Scientist: What is the target?

Colleague: A bacterial four-helix bundle protein. The site lies mostly on its helices and takes in the loop at its N-terminus.

Scientist: The target sequence is: MRKAPELEDRLVDFAVRILKVVEALPNTKAGNHIGSQLVRAGTSPAPNYGEAQSAESKKDFVHKMKIALKELRETYVWLRIIERKPLCPPDKTKDILRECDELIAIFVASIKTAEGR

The starting binder, a nanobody, is: QVQLQESGGGLVMTGGSLRLSCAVSGRTFSLYIIAWFRQAPGKEREFVSGMSWGYSSTYSADSVKDRFTISRDKTKNTVYLQMNSLKPEDTAVYYCAAAPLGGYGSPTSYESYYYWGQGTQVTVSS

This is the structural model for those sequences.
Amino acid sequence: MRKAPELEDRLVDFAVRILKVVEALPNTKAGNHIGSQLVRAGTSPAPNYGEAQSAESKKDFVHKMKIALKELRETYVWLRIIERKPLCPPDKTKDILRECDELIAIFVASIKTAEGR
Amino acid sequence: QVQLQESGGGLVMTGGSLRLSCAVSGRTFSLYIIAWFRQAPGKEREFVSGMSWGYSSTYSADSVKDRFTISRDKTKNTVYLQMNSLKPEDTAVYYCAAAPLGGYGSPTSYESYYYWGQGTQVTVSS
Repeated sequence: MRKAPELEDRLVDFAVRILKVVEALPNTKAGNHIGSQLVRAGTSPAPNYGEAQSAESKKDFVHKMKIALKELRETYVWLRIIERKPLCPPDKTKDILRECDELIAIFVASIKTAEGR
Repeated sequence: QVQLQESGGGLVMTGGSLRLSCAVSGRTFSLYIIAWFRQAPGKEREFVSGMSWGYSSTYSADSVKDRFTISRDKTKNTVYLQMNSLKPEDTAVYYCAAAPLGGYGSPTSYESYYYWGQGTQVTVSS
């Protein structure tokens, strides 16, 4: 069950860009807390998608894809907080917010079609 | 949703060339793989060539990879299949199809594709 290897690469690139945002956060209580959450949430969609590609069934695939989607949605919220506070210059978050939103849409579409909806 | 409309089919001599077009419309076509399939009489649809819209990664069946090239024009929202060195065994109805980038199943299996065009006939004569 091999699907579009560029989505995995795209998620790895997204994770790298998340780490760059984390590096721009201030060394404050808010910056450190949000940075820790963003590292976890923003980097986990790639390995979760990798596991989904090796799923043993369609149901298992959907389950693993939903895990990745949950992490993408959490990442989006943390990025919005960083933008609105703000915790780094807005040009550090504008493009990554757009990419995160597009990745969410890809996972939603992929899950829906796998569920026959 | 994605809507697909093929054009450019026709009759061509062995050794000739033809370019098929697939006009892609819909809200978020950047989320999709676009692929060409073909179906000869009495056979199942078979994968020809495909690409992701956003990343320009391409895949082609071994039987055509030396002769067929898939490409896109983002300004026209169109995917092309350039078919060179055509042979009589390339005679088929050619379909454009779309599936989500992260969808379930093999990108070369027609069962993994959810949106289909109407097809365009390609006939290669001796």

How should I read the answers?

Colleague: All structures and changes in binding here are predicted, not measured. Numbering runs sequentially along each chain, without an antibody scheme. Each step makes substitutions in the template, the best design so far.

Scientist: Were the binder to carry S52D in CDR2 with Y104V and G105Y in CDR3, how would it fare?

Colleague: Likely far worse, with no reliable pose. In the template, the binder's Ser52 hydrogen-bonds to the target's Glu6, its Tyr104 rests against the target's Ser57, Lys58 and Phe61, and its Gly105 grazes the target's Lys3. Aspartate could repel Glu6, valine offers less surface, and tyrosine might crowd the loop, but these effects cannot be separated.

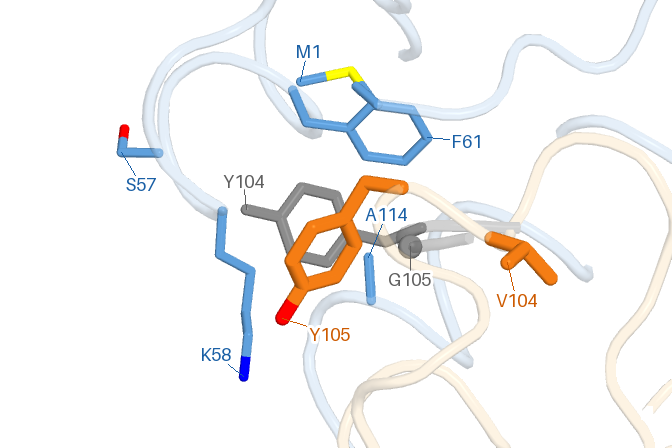
Y104V and G105Y near the target's Ser57, Lys58 and Phe61, with old side chains gray, new ones orange and target residues blue. The close-ups each come from a single predicted structure, whose polar contacts are dashed; the text follows the consensus of the predictions, so the two can differ.

Scientist: Is the variant with Y55R in CDR2 and S106P in CDR3 better, worse or a tie?

Colleague: Much worse, by prediction, and it cannot be placed with confidence. The binder's Tyr55 lies against the target's Glu6 and Arg10, while its Ser106 has no lasting contact. Either the added charge or a stiffened loop could be responsible.

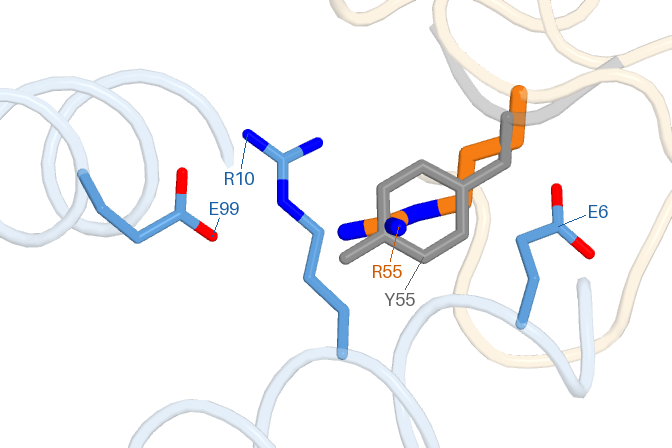
Y55R laid onto the earlier design's pose, near the target's Glu6, Arg10 and Glu99.

Scientist: Do L31V in CDR1, with Y55R and S57T in CDR2, gain affinity?

Colleague: Yes, predicted affinity improves, and this becomes the template. The binder's Val31 covers the target's Ala105 and Ile106 as leucine does, and its Thr57, like serine, only brushes Glu6. Its Arg55 lies against the target's like-charged Arg10 but forms salt bridges with Asp13 and Glu99. Those acids may offset the repulsion, though the credit belongs to the set.

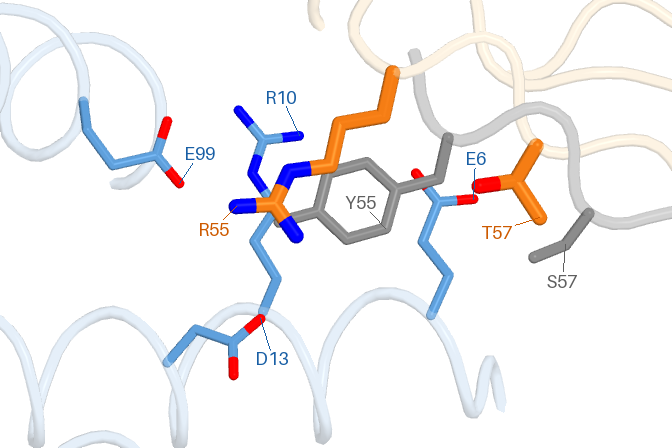
Y55R and S57T with the target's Glu6, Arg10, Asp13 and Glu99.

Scientist: How would V31I, R55Y and Y104P compare with that template?

Colleague: Likely far worse. The binder's Ile31 keeps the same partners, but its Tyr55 returns to Glu6 and Arg10 without the salt bridges. Its Pro104 touches the target's Phe61 and Ala114, giving up Ser57 and Lys58. Both losses plausibly contribute.

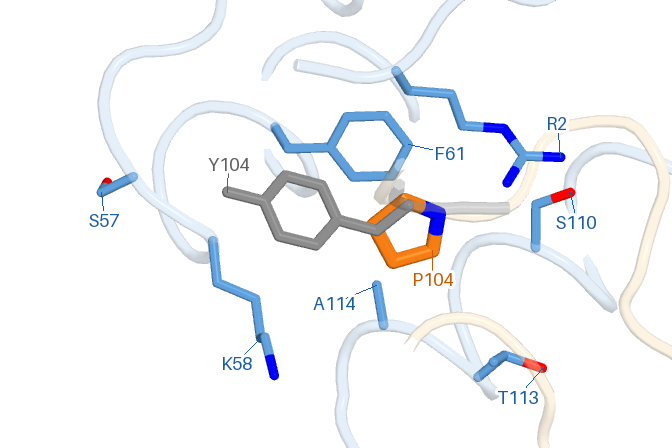
Y104P near the target's Ser57, Lys58, Phe61 and Ala114.

Scientist: What label goes on Y59F, in CDR2?

Colleague: Better, as modelled, so it joins the template. The binder's Tyr59 just skims the target's Glu6, and phenylalanine, lacking the hydroxyl, has no consistent partner. The contacts don't explain the gain.

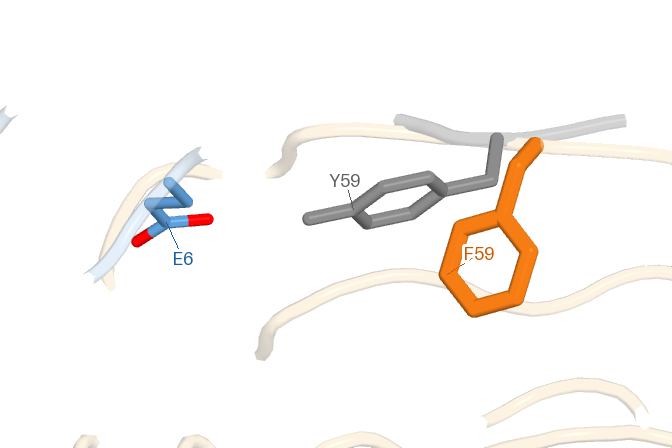
Y59F near the target's Glu6.

Scientist: Is Y114D, in CDR3, a gain-of-affinity substitution?

Colleague: No, predicted affinity is about unchanged, and the template stays. The binder's Asp114 touches the target's Thr113 just as tyrosine does, suggesting that this contact needs no ring. Elsewhere, the binder's Arg55 pairs with Asp13 and its Thr57 settles against Glu6, with no net benefit.

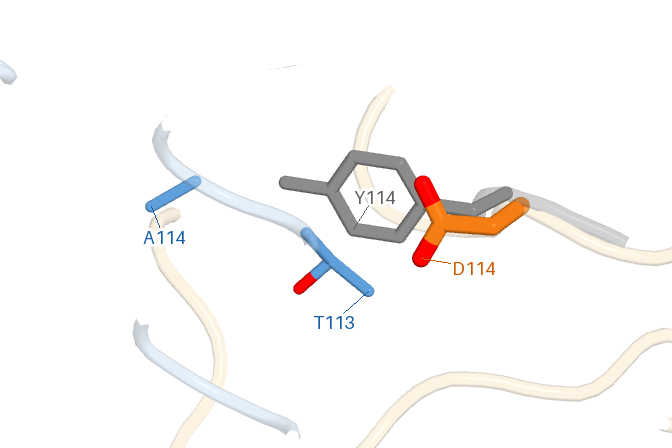
Y114D beside the target's Thr113 and Ala114.

Scientist: Suppose the binder carries S56G in CDR2 and G103Q in CDR3?

Colleague: Likely better, and both are carried forward. The binder's position 56 has no regular contact either way, and its position 103 still only grazes the target's Phe61 and Ser110. Its Pro107 gains contact with the target's Ala4. The loops may sit a little differently, but neither substitution can be credited alone.

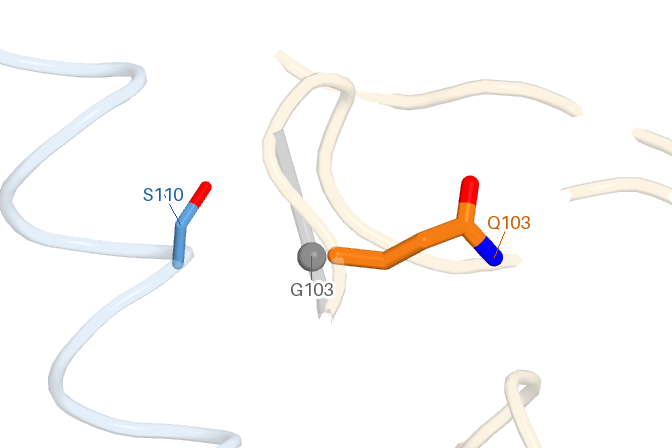
G103Q near the target's Ser110.

Scientist: Better, worse or tie for S106P alone?

Colleague: Far worse in the prediction, with no dependable pose. The binder's Ser106 now lightly touches the target's Met1 and Arg2, so there is little contact to lose. Proline restricts the backbone and removes its amide hydrogen, which may distort CDR3. That could also account for the earlier result alongside Y55R.

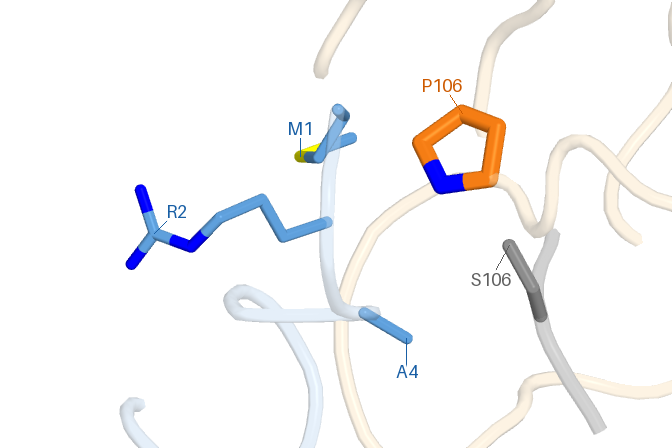
S106P laid onto the earlier design's pose, near the target's Met1, Arg2 and Ala4.

Scientist: Does W53A in CDR2, together with Y114D, raise affinity?

Colleague: No, it lowers predicted affinity. The binder's Asp114 keeps Thr113 and adds a salt bridge to the target's Arg117, and its Ser30 hydrogen-bonds to Glu102. Its Arg55 trades Glu99 for Asp13, and its Pro107 leaves Ala4. Neither tryptophan nor alanine at 53 holds a target contact. Since Y114D ties on an earlier template, I suspect Trp53 supports the binder's own loops.

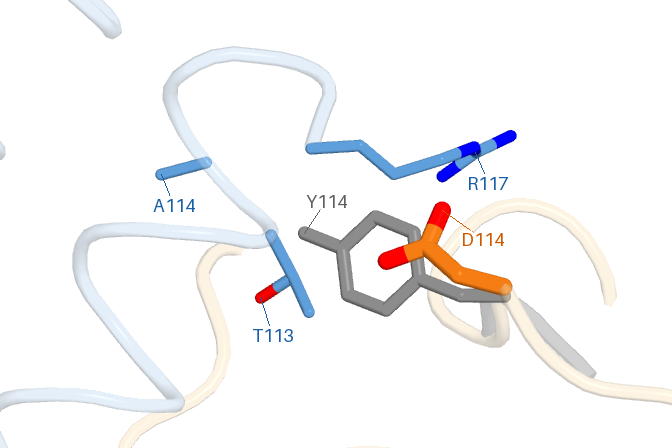
Y114D with the target's Thr113, Ala114 and Arg117.

Scientist: How would the binder fare with S30E in CDR1, S52L in CDR2 and S112K in CDR3?

Colleague: Likely much worse, and no convincing pose emerges. The binder's Ser30 and Ser112 have no stable contacts in the template. Leucine cannot make Ser52's hydrogen bond to the target's Glu6, and glutamate at 30 could bring negative charge toward the target's Glu102. Either might hurt, and the lysine's part is unknown.

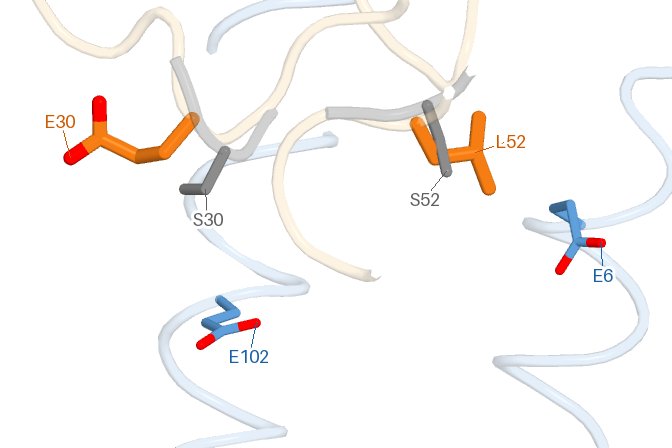
S52L and S30E with the target's Glu6 and Glu102.

Scientist: How would you tag P100E, in CDR3?

Colleague: Far worse, as computed, with no trustworthy placement. The binder's Pro100 nestles against the target's Ala109, Ser110 and Thr113. A compact, rigid ring seems to suit these small, uncharged helix residues. Glutamate would probably bury an unpaired charge there and loosen the loop.

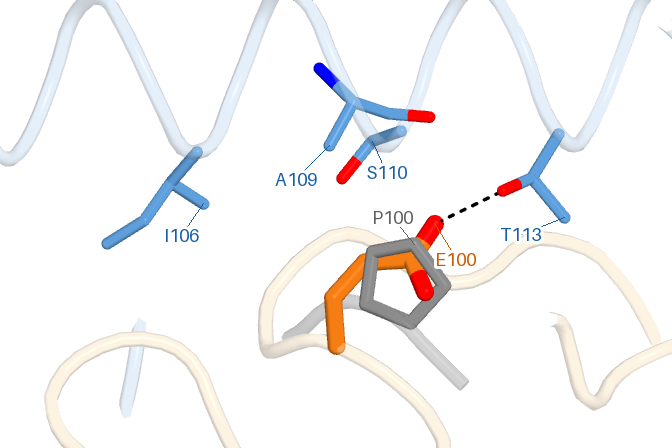
P100E near the target's Ile106, Ala109, Ser110 and Thr113.

Scientist: Is there an affinity gain from F59Y, Q103G and Y114D?

Colleague: No, affinity is expected to fall. The binder's Tyr59 picks up the target's Met1, its Gly103 backbone hydrogen-bonds to Ser110, and its Asp114 stays on Thr113. Again Ser30 gains Glu102, Arg55 swaps Glu99 for Asp13, and Pro107 loses Ala4. Two substitutions from improving steps are undone here, which may matter more than the added contacts.

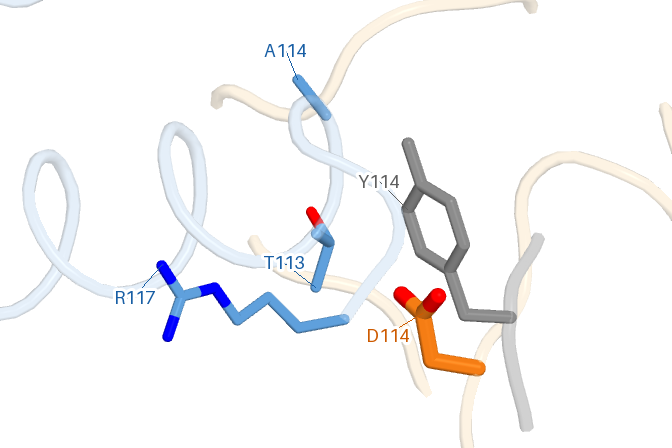
Y114D near the target's Thr113, Ala114 and Arg117.

Scientist: What if CDR3 carries L101Y, Y104D and S112G?

Colleague: Likely far worse, leaving the pose uncertain. In the template, the binder's Leu101 sits against the target's Glu6 and Ile106. Its Tyr104 covers the target's Ser57, Lys58 and Phe61 and hydrogen-bonds to the Lys58 backbone, while its Ser112 has no fixed partner. Tyrosine may be too bulky at 101, and aspartate too short and polar at 104, but neither is isolated.

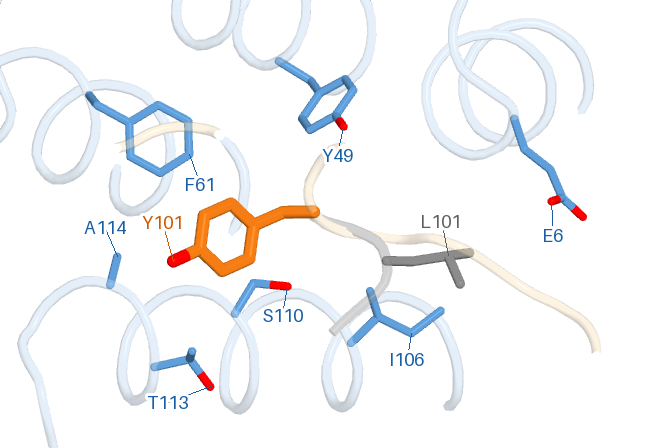
L101Y among the target's Glu6, Tyr49, Phe61, Ile106 and Ser110.

Scientist: Is A99R, in CDR3, better, worse or level?

Colleague: Worse, by prediction. Neither side chain has a lasting target contact. However, the binder's Gln103 gains contact with the target's Thr113, and its Tyr104 loses the hydrogen bond to Lys58. The long arginine may be shifting the loop from its base.

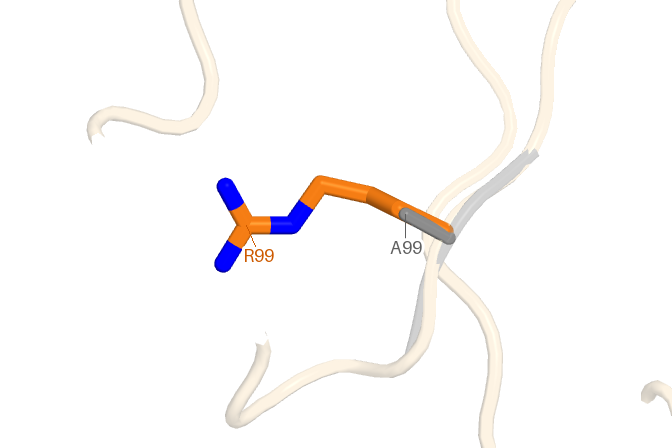
A99R, with no target residue close enough to be drawn.

Scientist: Does S30R, in CDR1, improve affinity?

Colleague: No, modelled affinity stays about the same, so the template keeps serine. The binder's Arg30 forms a salt bridge with the target's Glu102, where Ser30 now has no steady hold. Shedding water and immobilizing a long side chain may cost about what the pairing earns.

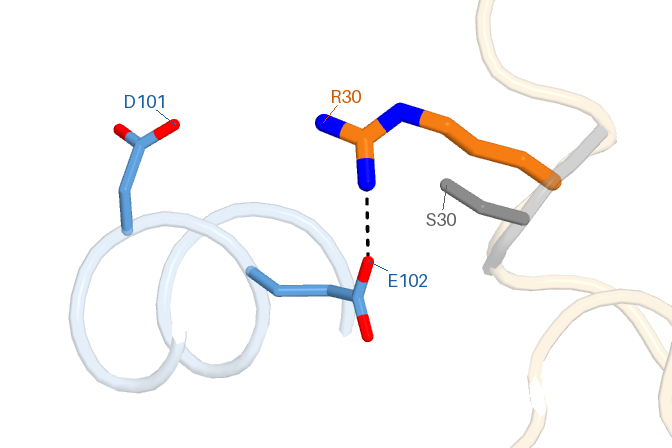
S30R near the target's Asp101 and Glu102.

Scientist: Were the binder to carry only Y104N, how would it do?

Colleague: Likely worse. The binder's Asn104 still touches the target's Phe61, but loses Ser57 and Lys58, including the backbone hydrogen bond. This isolates position 104 and suggests that tyrosine's reach and broad ring matter, which fits the results with valine, proline and aspartate too.

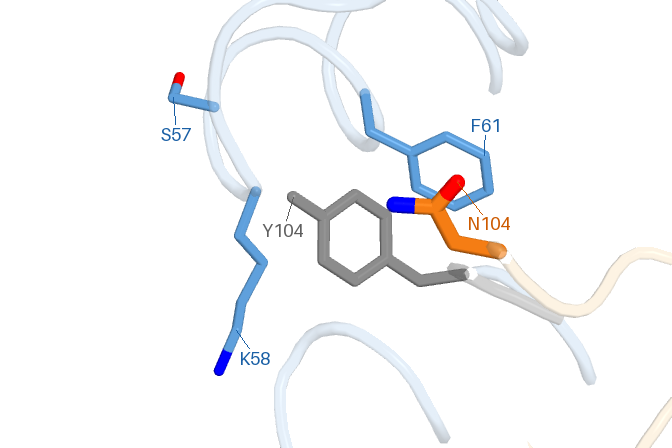
Y104N with the target's Ser57, Lys58 and Phe61.

Scientist: And the tag for Y104N with E111Q and Y114W, all in CDR3?

Colleague: Far worse, as predicted, without a credible pose. Besides replacing Tyr104, this neutralizes the binder's Glu111, which has no regular target partner, and enlarges the ring against the target's Thr113. The drop exceeds that of Y104N alone, so one or both additions probably hurt in this combination.

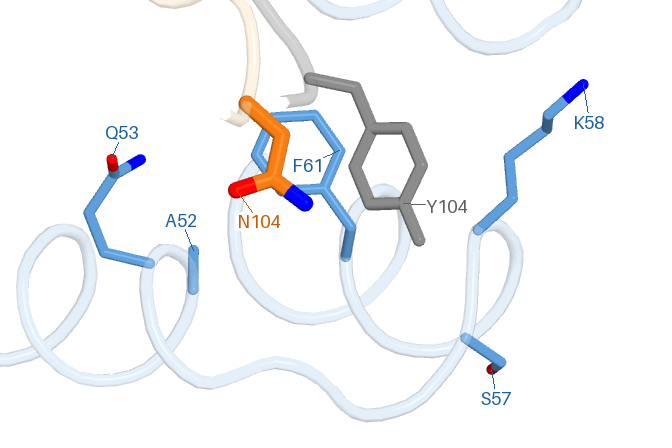
Y104N near the target's Gln53, Ser57, Lys58 and Phe61.

Scientist: Which design is best overall?

Colleague: The template carrying L31V, Y55R, S56G, S57T, Y59F and G103Q. It is predicted to bind far better than the start, with a confidently modelled interface.

Its sequence is: QVQLQESGGGLVMTGGSLRLSCAVSGRTFSVYIIAWFRQAPGKEREFVSGMSWGRGTTFSADSVKDRFTISRDKTKNTVYLQMNSLKPEDTAVYYCAAAPLGQYGSPTSYESYYYWGQGTQVTVSS

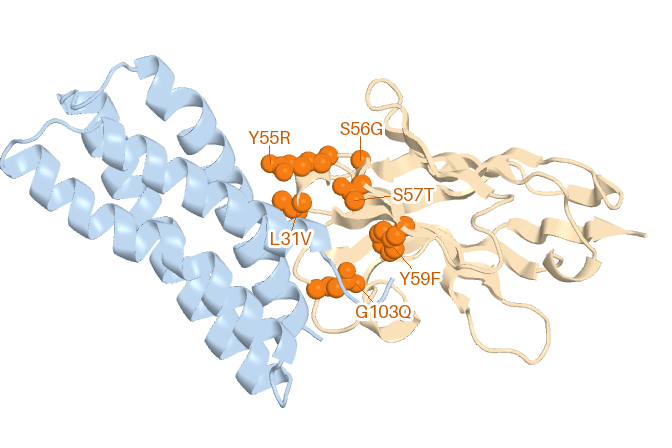
The whole final complex, with the target pale blue, the binder pale orange and side chains that differ from the start as orange spheres.

Scientist: What does this target want from a binder?

Colleague: The predictions favor an interface carried largely by CDR3. That means compact Pro100 against the target's Ala109, Ser110 and Thr113, aliphatic Leu101 against Glu6 and Ile106, and the Gly102 backbone bonded to Ser110. Tyr104 spans the target's Ser57, Lys58 and Phe61, while Pro107 meets Lys3 and Ala4.

From the other loops, the favored design offers a small hydrophobic Val31 to the target's Ala105 and Ile106, and the hydroxyls of Ser52 and Thr57 to Glu6. Its Arg55 reaches the target's Glu99 despite nearby Arg10 and Arg17. Phenylalanine is preferred at binder position 59, while 30 and 114 tolerate some change.

The predictions argue against glutamate at binder position 100, proline at 106, arginine at 99 and smaller residues at 104. Less certainly, they discourage replacing Ser52 or Trp53. They favor preserving the residues that may shape the loops over simply adding salt bridges.